The target is a DUF59 domain-containing protein from Thermoprotei, possibly a single domain of it: MASLINEAIELYNRFRAPEAKAKLVKIERDKVYVLFEGTFCETCGINDWVEDFKYVLEDLNAKAELEGILEPADGSEHVRIGIFKIKS

The starting binder is a 121-residue nanobody (VHH): QVQLQESGGGLVQAGGSLRLSCAASRSLENVLGENWYRQPPGMQRELVATINVNGGADYADSVKGRFTISRDRARNTVYLQMNSLKPEDTGVYYCNALEVDLSERKFTDYWGQGTQVTVSS

In silico complex, binder last:
């Protein structure tokens, strides 16, 4: 699990930075919390940038669902946390 | 609502060691991560180390093998042990914690004020 997620983060960052950069926050059973940080809101596409991580996982032959997006309590448009459920 | 306070910074010669502390004003309940960042002079803030709720740690490549993050839950304190310090480790070090409210789908990003670390050659 962790090596797969680290590879996905490296791929995401290679092709999406500096507009969006991913960082692993936590792995809890089949759930993965990833922080996304950047200027991505300039086009109002924040959720699409978070969902792109699911497609990076699929490119690595993993099945995942985007279960939710956590927003900062202060309303910032520069950071999100995506919750991904990894399927068997 | 939560205050994070760094301490332990200072001036040290290359090859030396420092231990940074980050004390939280209360116990954090639903924590996704506790982190150390640094901001070198004239540069953007960068992640140095993270510790998850289960005690797993991750490090930037530039500090791996030299820095160790740890946590004392009884004291609500996170530490950064910095060994074999180099001049490029110079910067302001910040601690950071992420607290989650899953029912509201929100998180709160707490930051300390920073502590200066200066490594002389």

The site lies mainly on the target's strands, taking in K23 to E28, Y33, L35, L70, E71 and V79 to I81, with a few neighbors including loop residues P72 and A73 and helical N6. Numbering is sequential along each chain and follows no antibody scheme.

All structures, and all verdicts on whether binding improves, declines or holds, are computed rather than measured. Each mutant is built on and compared with the template, the best design so far. The first template is the starting nanobody, which cannot be placed on the target with confidence.

## Mutant 1

V53D/D58N/E104G/T108S ranks higher and becomes the template. The binder now has a defined pose, although the new residues make little contact. In CDR3, G104 grazes target L70 and S108 grazes target A73, while D53 and N58 in CDR2 touch nothing consistently. Glycine may let CDR3 settle against the target, but these contacts do not explain the gain.

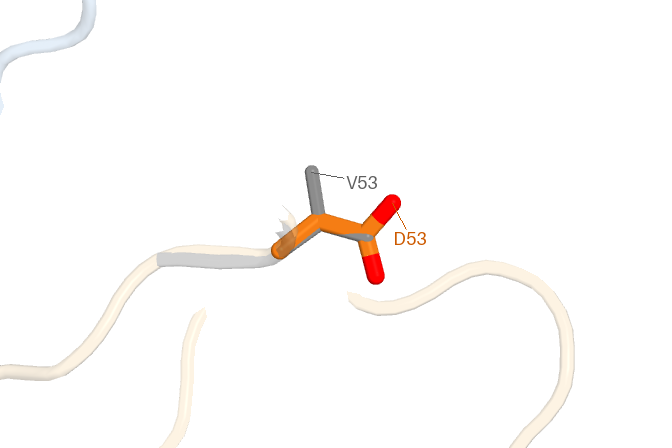
V53D, with the old binder laid onto the new pose and no target residue near enough to draw; close-ups show old side chains in gray, new ones in orange and target residues in blue. Here and below, any dashes link polar atoms that lie close in one sampled model; the text counts only contacts that most of the models share.

## Mutant 2

L32V/F107W/S108F ranks far lower, and the pose becomes uncertain. In the template, CDR3's F107 nestles among target L70, E71, P72, V79, R80 and I81, with backbone hydrogen bonds to target E71 and A73. CDR1's L32 rests on target Y33 and makes a backbone hydrogen bond to target K26. Tryptophan, with a new phenylalanine beside it, may crowd the first patch, while valine shortens the reach to the second.

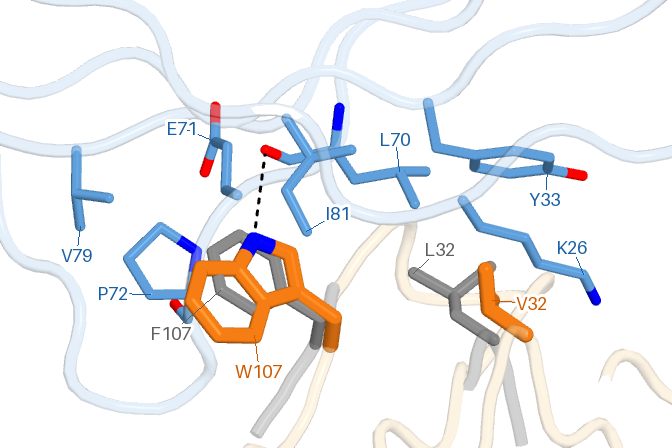
F107W and L32V, with target K26, Y33, L70, P72, V79 and I81.

## Mutant 3

T50F/L98I/G104A/F107M ranks below the template, with no reliable placement. Methionine is hydrophobic but lacks the flat ring of F107, and isoleucine reshapes the CDR3 side chain that lies against target V25. Either could loosen the fit, as could added bulk at binder positions 50 and 104, which previously only skim the target.

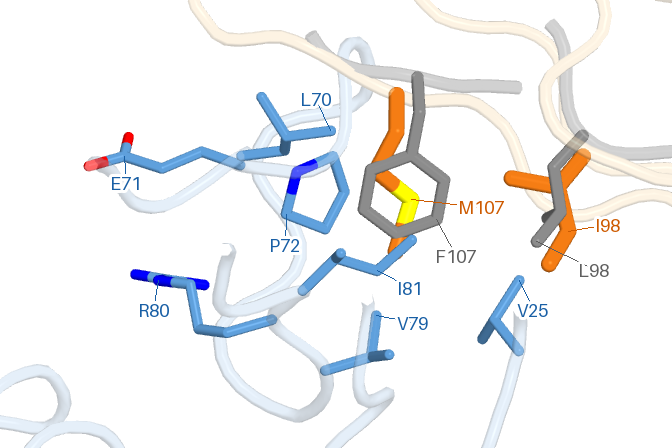
F107M and L98I, with target V25, L70, P72, V79 and I81.

## Mutant 4

With N54R/L98E/R105K/F107R, the ranking drops sharply and the pose is lost. Binder L98 and F107 both cover largely nonpolar surface, so charges there would probably shed water without finding good partners. Binder N54 has no lasting contact to lose, and R105 bonds to the target through its backbone.

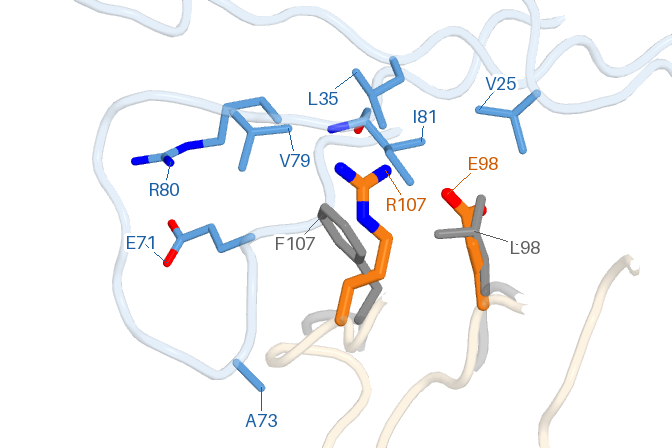
F107R and L98E laid onto the earlier design's pose, with target V25, L35, E71, V79 and I81.

## Mutant 5

V31L/N52D/R105E ranks higher and is carried forward. Where binder N52 only brushes target K26 and I27, D52 sits against K26. Binder D53 now joins it, forming a salt bridge in the new template. Paired aspartates beside a lysine are a plausible source of the gain. Binder L31 gives up a faint contact with that lysine, and E105 keeps the backbone hydrogen bond to target E71 despite the charge reversal.

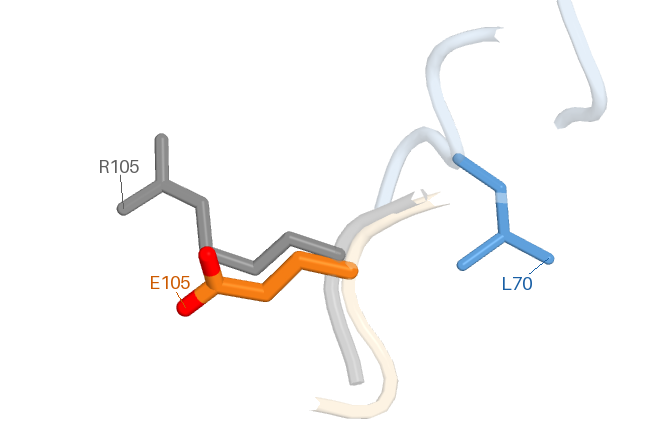
R105E, with target L70.

## Mutant 6

L32V/N54A/V100I/E105K ranks lower. Binder V32 keeps target Y33 but trades target V25 for contact and a backbone hydrogen bond with K26. I100 in CDR3 leans more firmly on target L70, K105 retains its backbone bond, and A54 stays out of contact. Losing V25 or reversing the charge at binder position 105 may outweigh the added packing.

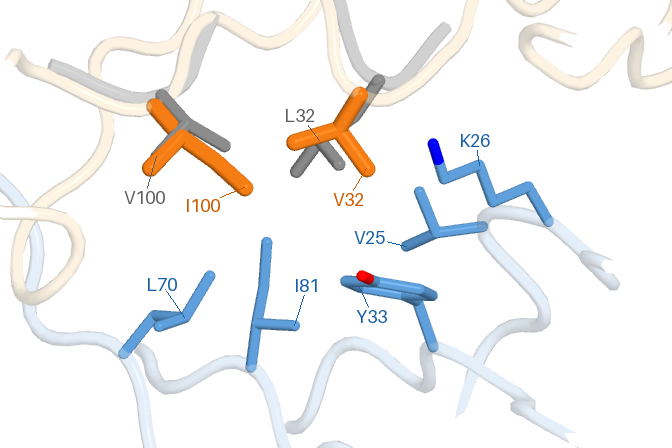
L32V and V100I, with target V25, K26, Y33, L70 and I81.

## Mutant 7

D52E/D53Q/F107Y also ranks lower. Binder E52 and Q53 only graze target K26, and the salt bridge disappears. Since glutamate keeps the charge, side-chain length may matter too. Binder Y107 preserves the backbone bonds but loses target V79 and R80, perhaps because its hydroxyl fits the patch poorly.

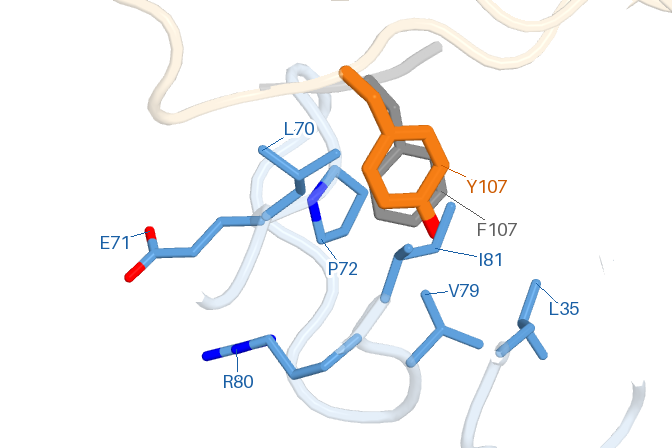
F107Y, with target L70, E71, P72, V79, R80 and I81.

## Mutant 8

D53L/G104L/F107Y falls far below the template and has no dependable pose. Leucine at binder position 53 cannot form the salt bridge to target K26. The previous mutant kept a pose with Y107, so tyrosine alone seems an unlikely cause. Replacing binder G104, beside target L70, may restrict the loop.

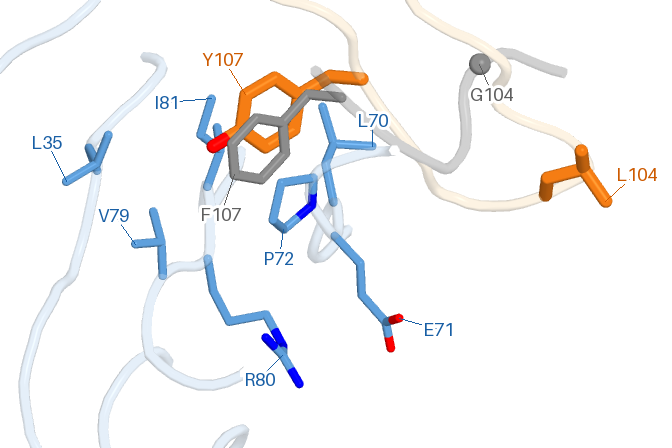
F107Y and G104L, with target L70, E71, P72, V79 and I81.

## Mutant 9

For N54D/L98V/E105D, the ranking is lower. Binder L98 spans target V25 and L35, whereas the shorter valine reaches only V25, and binder D53 no longer packs against target K26. D105 keeps its backbone bond and D54 makes no stable contact. Binder L32 gains contact with target K26, and binder K106 a salt bridge to target E71, but these apparently do not compensate.

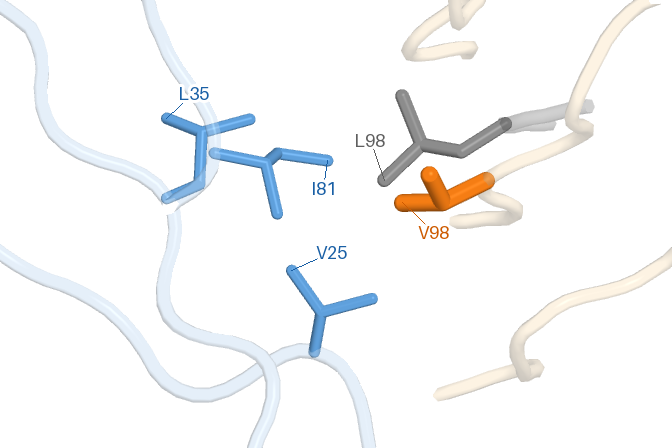
L98V, with target V25, L35 and I81.

## Mutant 10

L32M/N58M ranks lower, although both methionines touch more of the target. Binder M32 adds target K26 to V25 and Y33, and M58 lies against target N6 and L24, where asparagine only skims L24. Meanwhile, binder D53 loses its packing against K26. The cost could lie there or in ordering two flexible side chains.

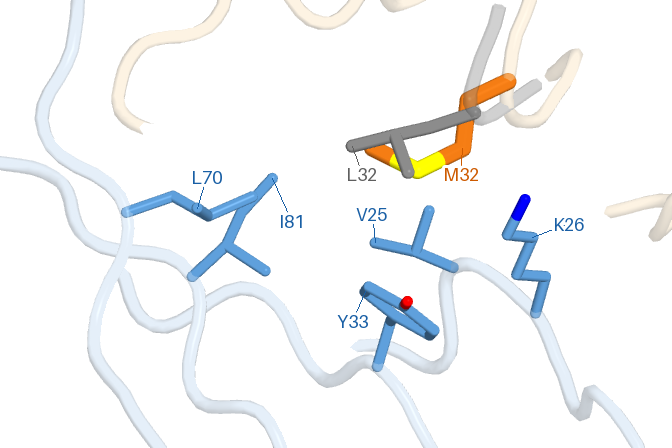
L32M, with target V25, K26 and Y33.

## Mutant 11

K106R ranks about level with the template, which is retained. In CDR3, arginine lies against target E71 and A73 just as lysine does. Either long, positive side chain seems to suit this spot beside a glutamate.

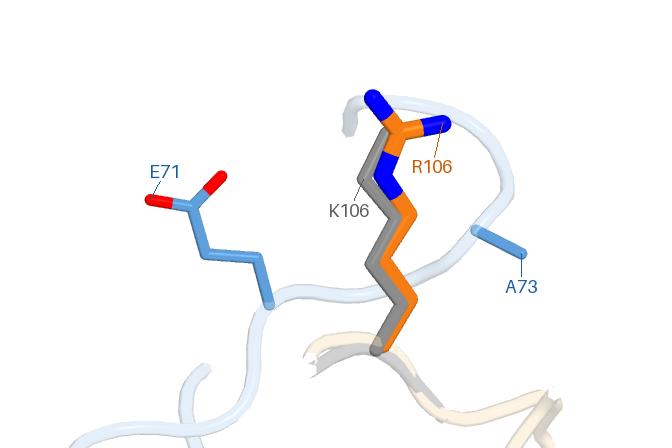
K106R, with target E71 and A73.

## Mutant 12

L32Y/D52N/F107V/S108I ranks much lower and cannot be placed reliably. Valine is probably too small to cover the patch under binder F107. Asparagine at position 52 removes a charge beside target K26, and tyrosine at position 32 may crowd target V25 and Y33. Their separate costs are unknown.

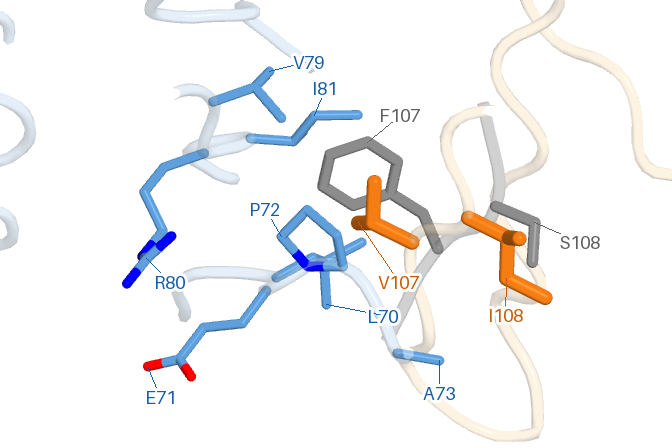
F107V and S108I, with target L70, P72, A73, V79 and I81.

## Mutant 13

D53S/N58D/L98T/V100A brings a steep fall in rank and an unresolved pose. Serine cannot make the salt bridge to target K26, and threonine offers target V25 and L35 a shorter, more polar partner than leucine. These look more costly than the changes to binder N58 and V100, whose contacts are faint.

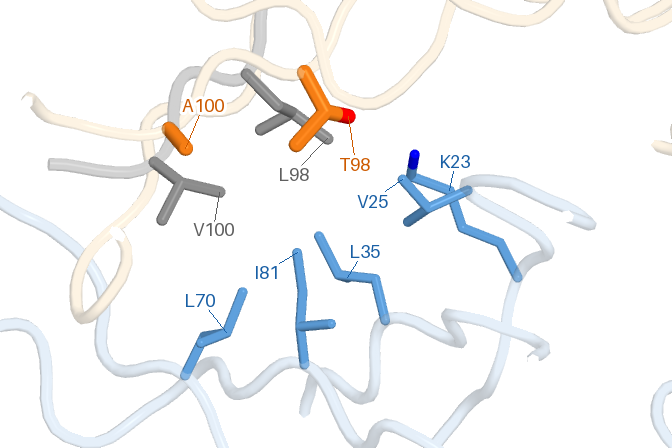
L98T and V100A, with target K23, V25, L35, L70 and I81.

## Mutant 14

D109Q ranks higher and takes over as the template. The CDR3 aspartate has no persistent contact, while glutamine reaches lightly to target L35 and V79. A longer, neutral side chain is probably easier to accommodate beside these hydrophobic residues. Binder framework residue Y37 also gains contact with target K23. Binder D53 stops packing against target K26, so that loss need not lower the rank.

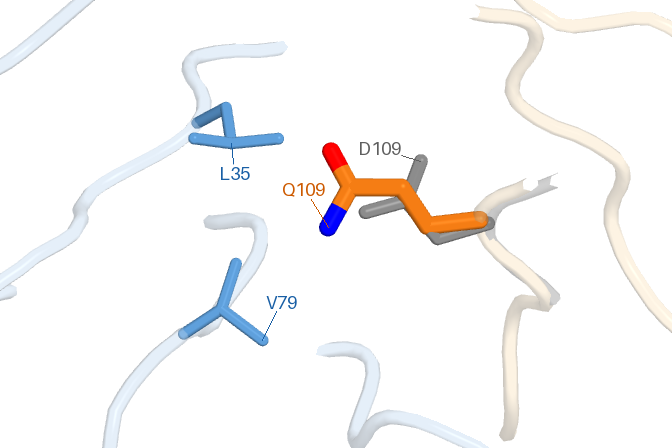
D109Q, with target L35 and V79.

## Mutant 15

L32A/L98P/G104P ranks far lower, leaving no trustworthy pose. Alanine removes most of the side chain that meets target Y33. The prolines replace the leucine over target V25 and L35 and the flexible glycine near target L70, and they may distort CDR3.

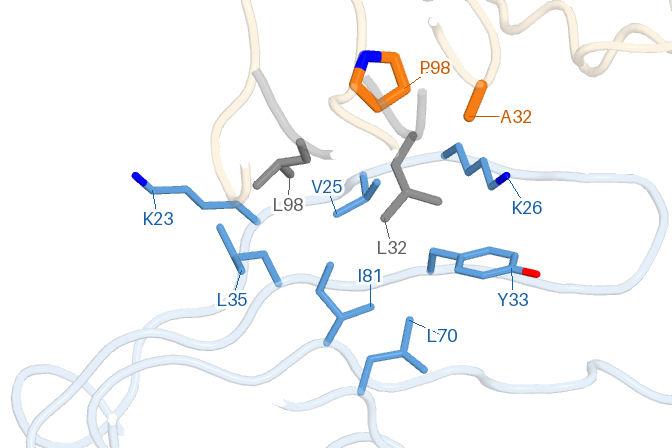
L32A and L98P, with target V25, Y33 and L35.

## Mutant 16

L28I/E99Q/V100A/S103A leaves the ranking essentially unchanged, and the template stays. Binder positions 28, 99 and 103 make no regular contact before or after, and V100A gives up only a glancing touch on target L70. These positions appear to tolerate modest changes.

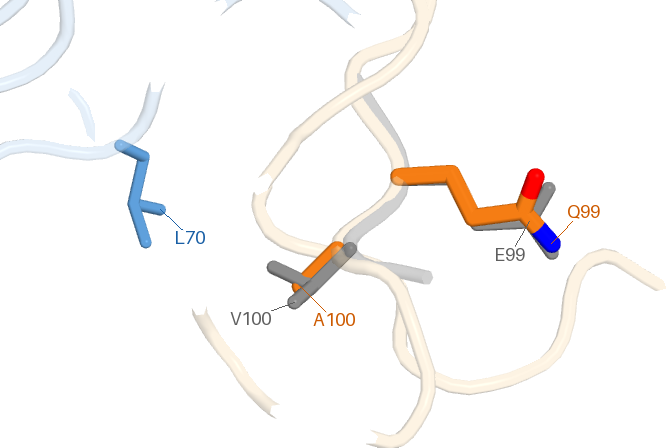
V100A and E99Q, with target L70.

## Mutant 17

N35E/N58Q/F107R ranks well below the template, and confidence in the pose is lost. Binder N35 makes no stable contact, and N58 only skims target N6 and L24. The likeliest cause is again arginine replacing the F107 ring on its largely hydrophobic patch.

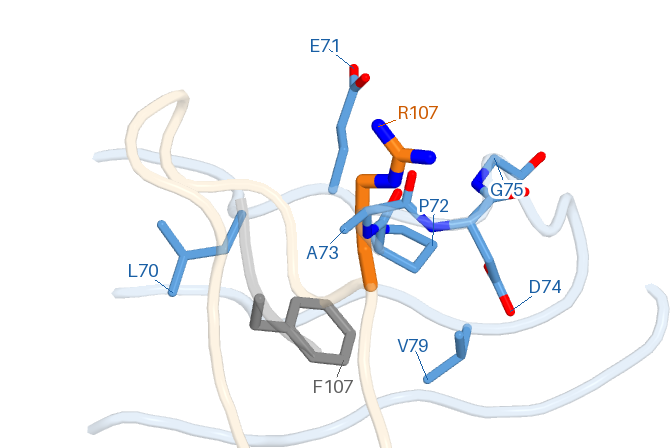
F107R laid onto the earlier design's pose, with target L70, E71, P72, A73 and V79.

## Mutant 18

E34D ranks about the same and is not carried forward. Neither acid at this CDR1 position engages the target consistently, so shortening it seems to matter little.

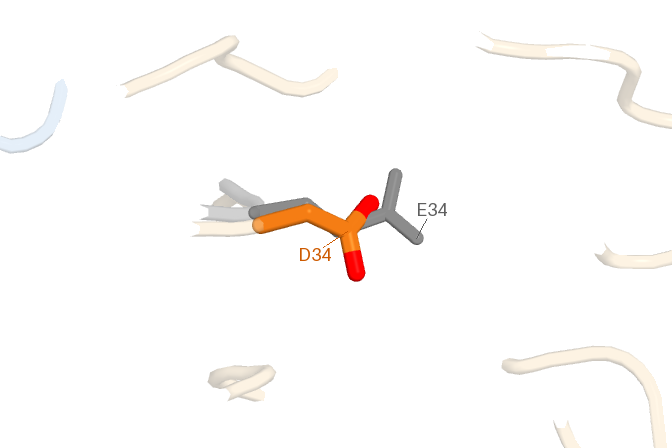
E34D, with no target residue close enough to draw.

## Mutant 19

G33S/K106R ranks higher and is adopted. In CDR1, serine rests against target V25, where glycine makes no lasting contact. Binder R106 keeps the lysine's contacts with target E71 and A73. Because K106R alone made little difference on an earlier template, G33S is the likelier contributor, though it is never tested separately.

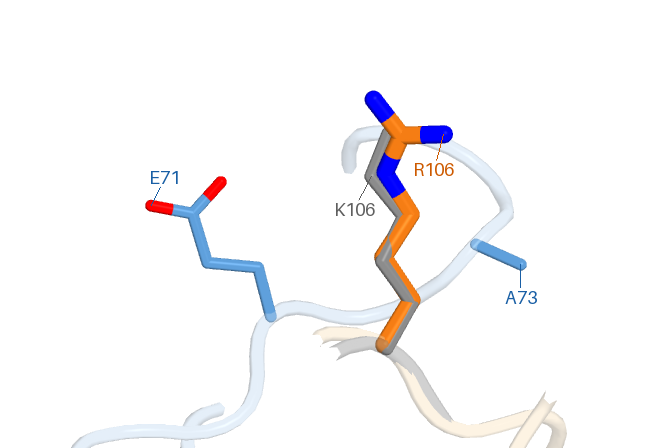
K106R, with target E71 and A73.

## The resulting design

Mutant 19 is the best overall, carrying V31L/G33S/N52D/V53D/D58N/E104G/R105E/K106R/T108S/D109Q. It ranks far above the start, and its predicted interface is moderately confident.

Final sequence: QVQLQESGGGLVQAGGSLRLSCAASRSLENLLSENWYRQPPGMQRELVATIDDNGGANYADSVKGRFTISRDRARNTVYLQMNSLKPEDTGVYYCNALEVDLSGERFSQYWGQGTQVTVSS

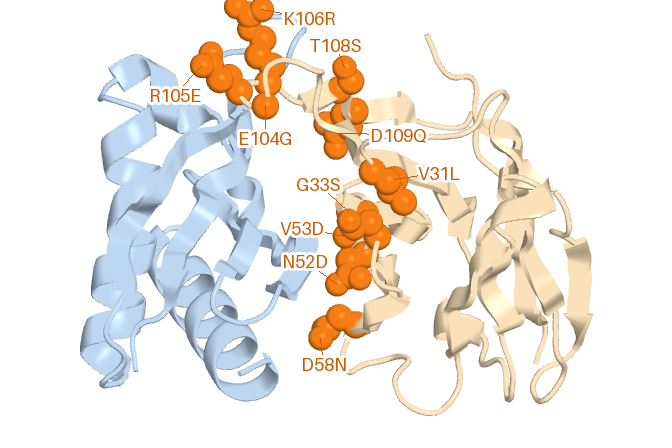
The final complex, with the target in pale blue, the binder in pale orange and side chains that differ from the start as orange spheres.

## What the target wants

The predictions favor phenylalanine at binder position 107, covering the patch around target L70, P72, V79 and I81. Backbone hydrogen bonds from binder positions 105 and 107 tie CDR3 to target E71 and A73. The bond at 105 survives either charge, and lysine or arginine serves at 106.

Across the target's strands, the favored side chains are leucine at binder position 98 for target V25 and L35, leucine at 32 for target V25 and Y33, and probably serine at 33 for target V25. Short acids at binder positions 52 and 53 suit target K26. Binder Y37 and N58 extend the interface to target K23 and L24. Glutamine in place of aspartate at binder position 109 is the only gain isolated by a single replacement.

The predictions argue against charge at binder positions 98 and 107, shortening either leucine, and giving up the aspartates at 52 and 53. Every mutant that replaces binder L32, L98, F107 or G104 ranks lower, but each carries other replacements too, so the individual penalties remain inferred. Extra contact alone, as with the methionines at 32 and 58, does not ensure better predicted binding.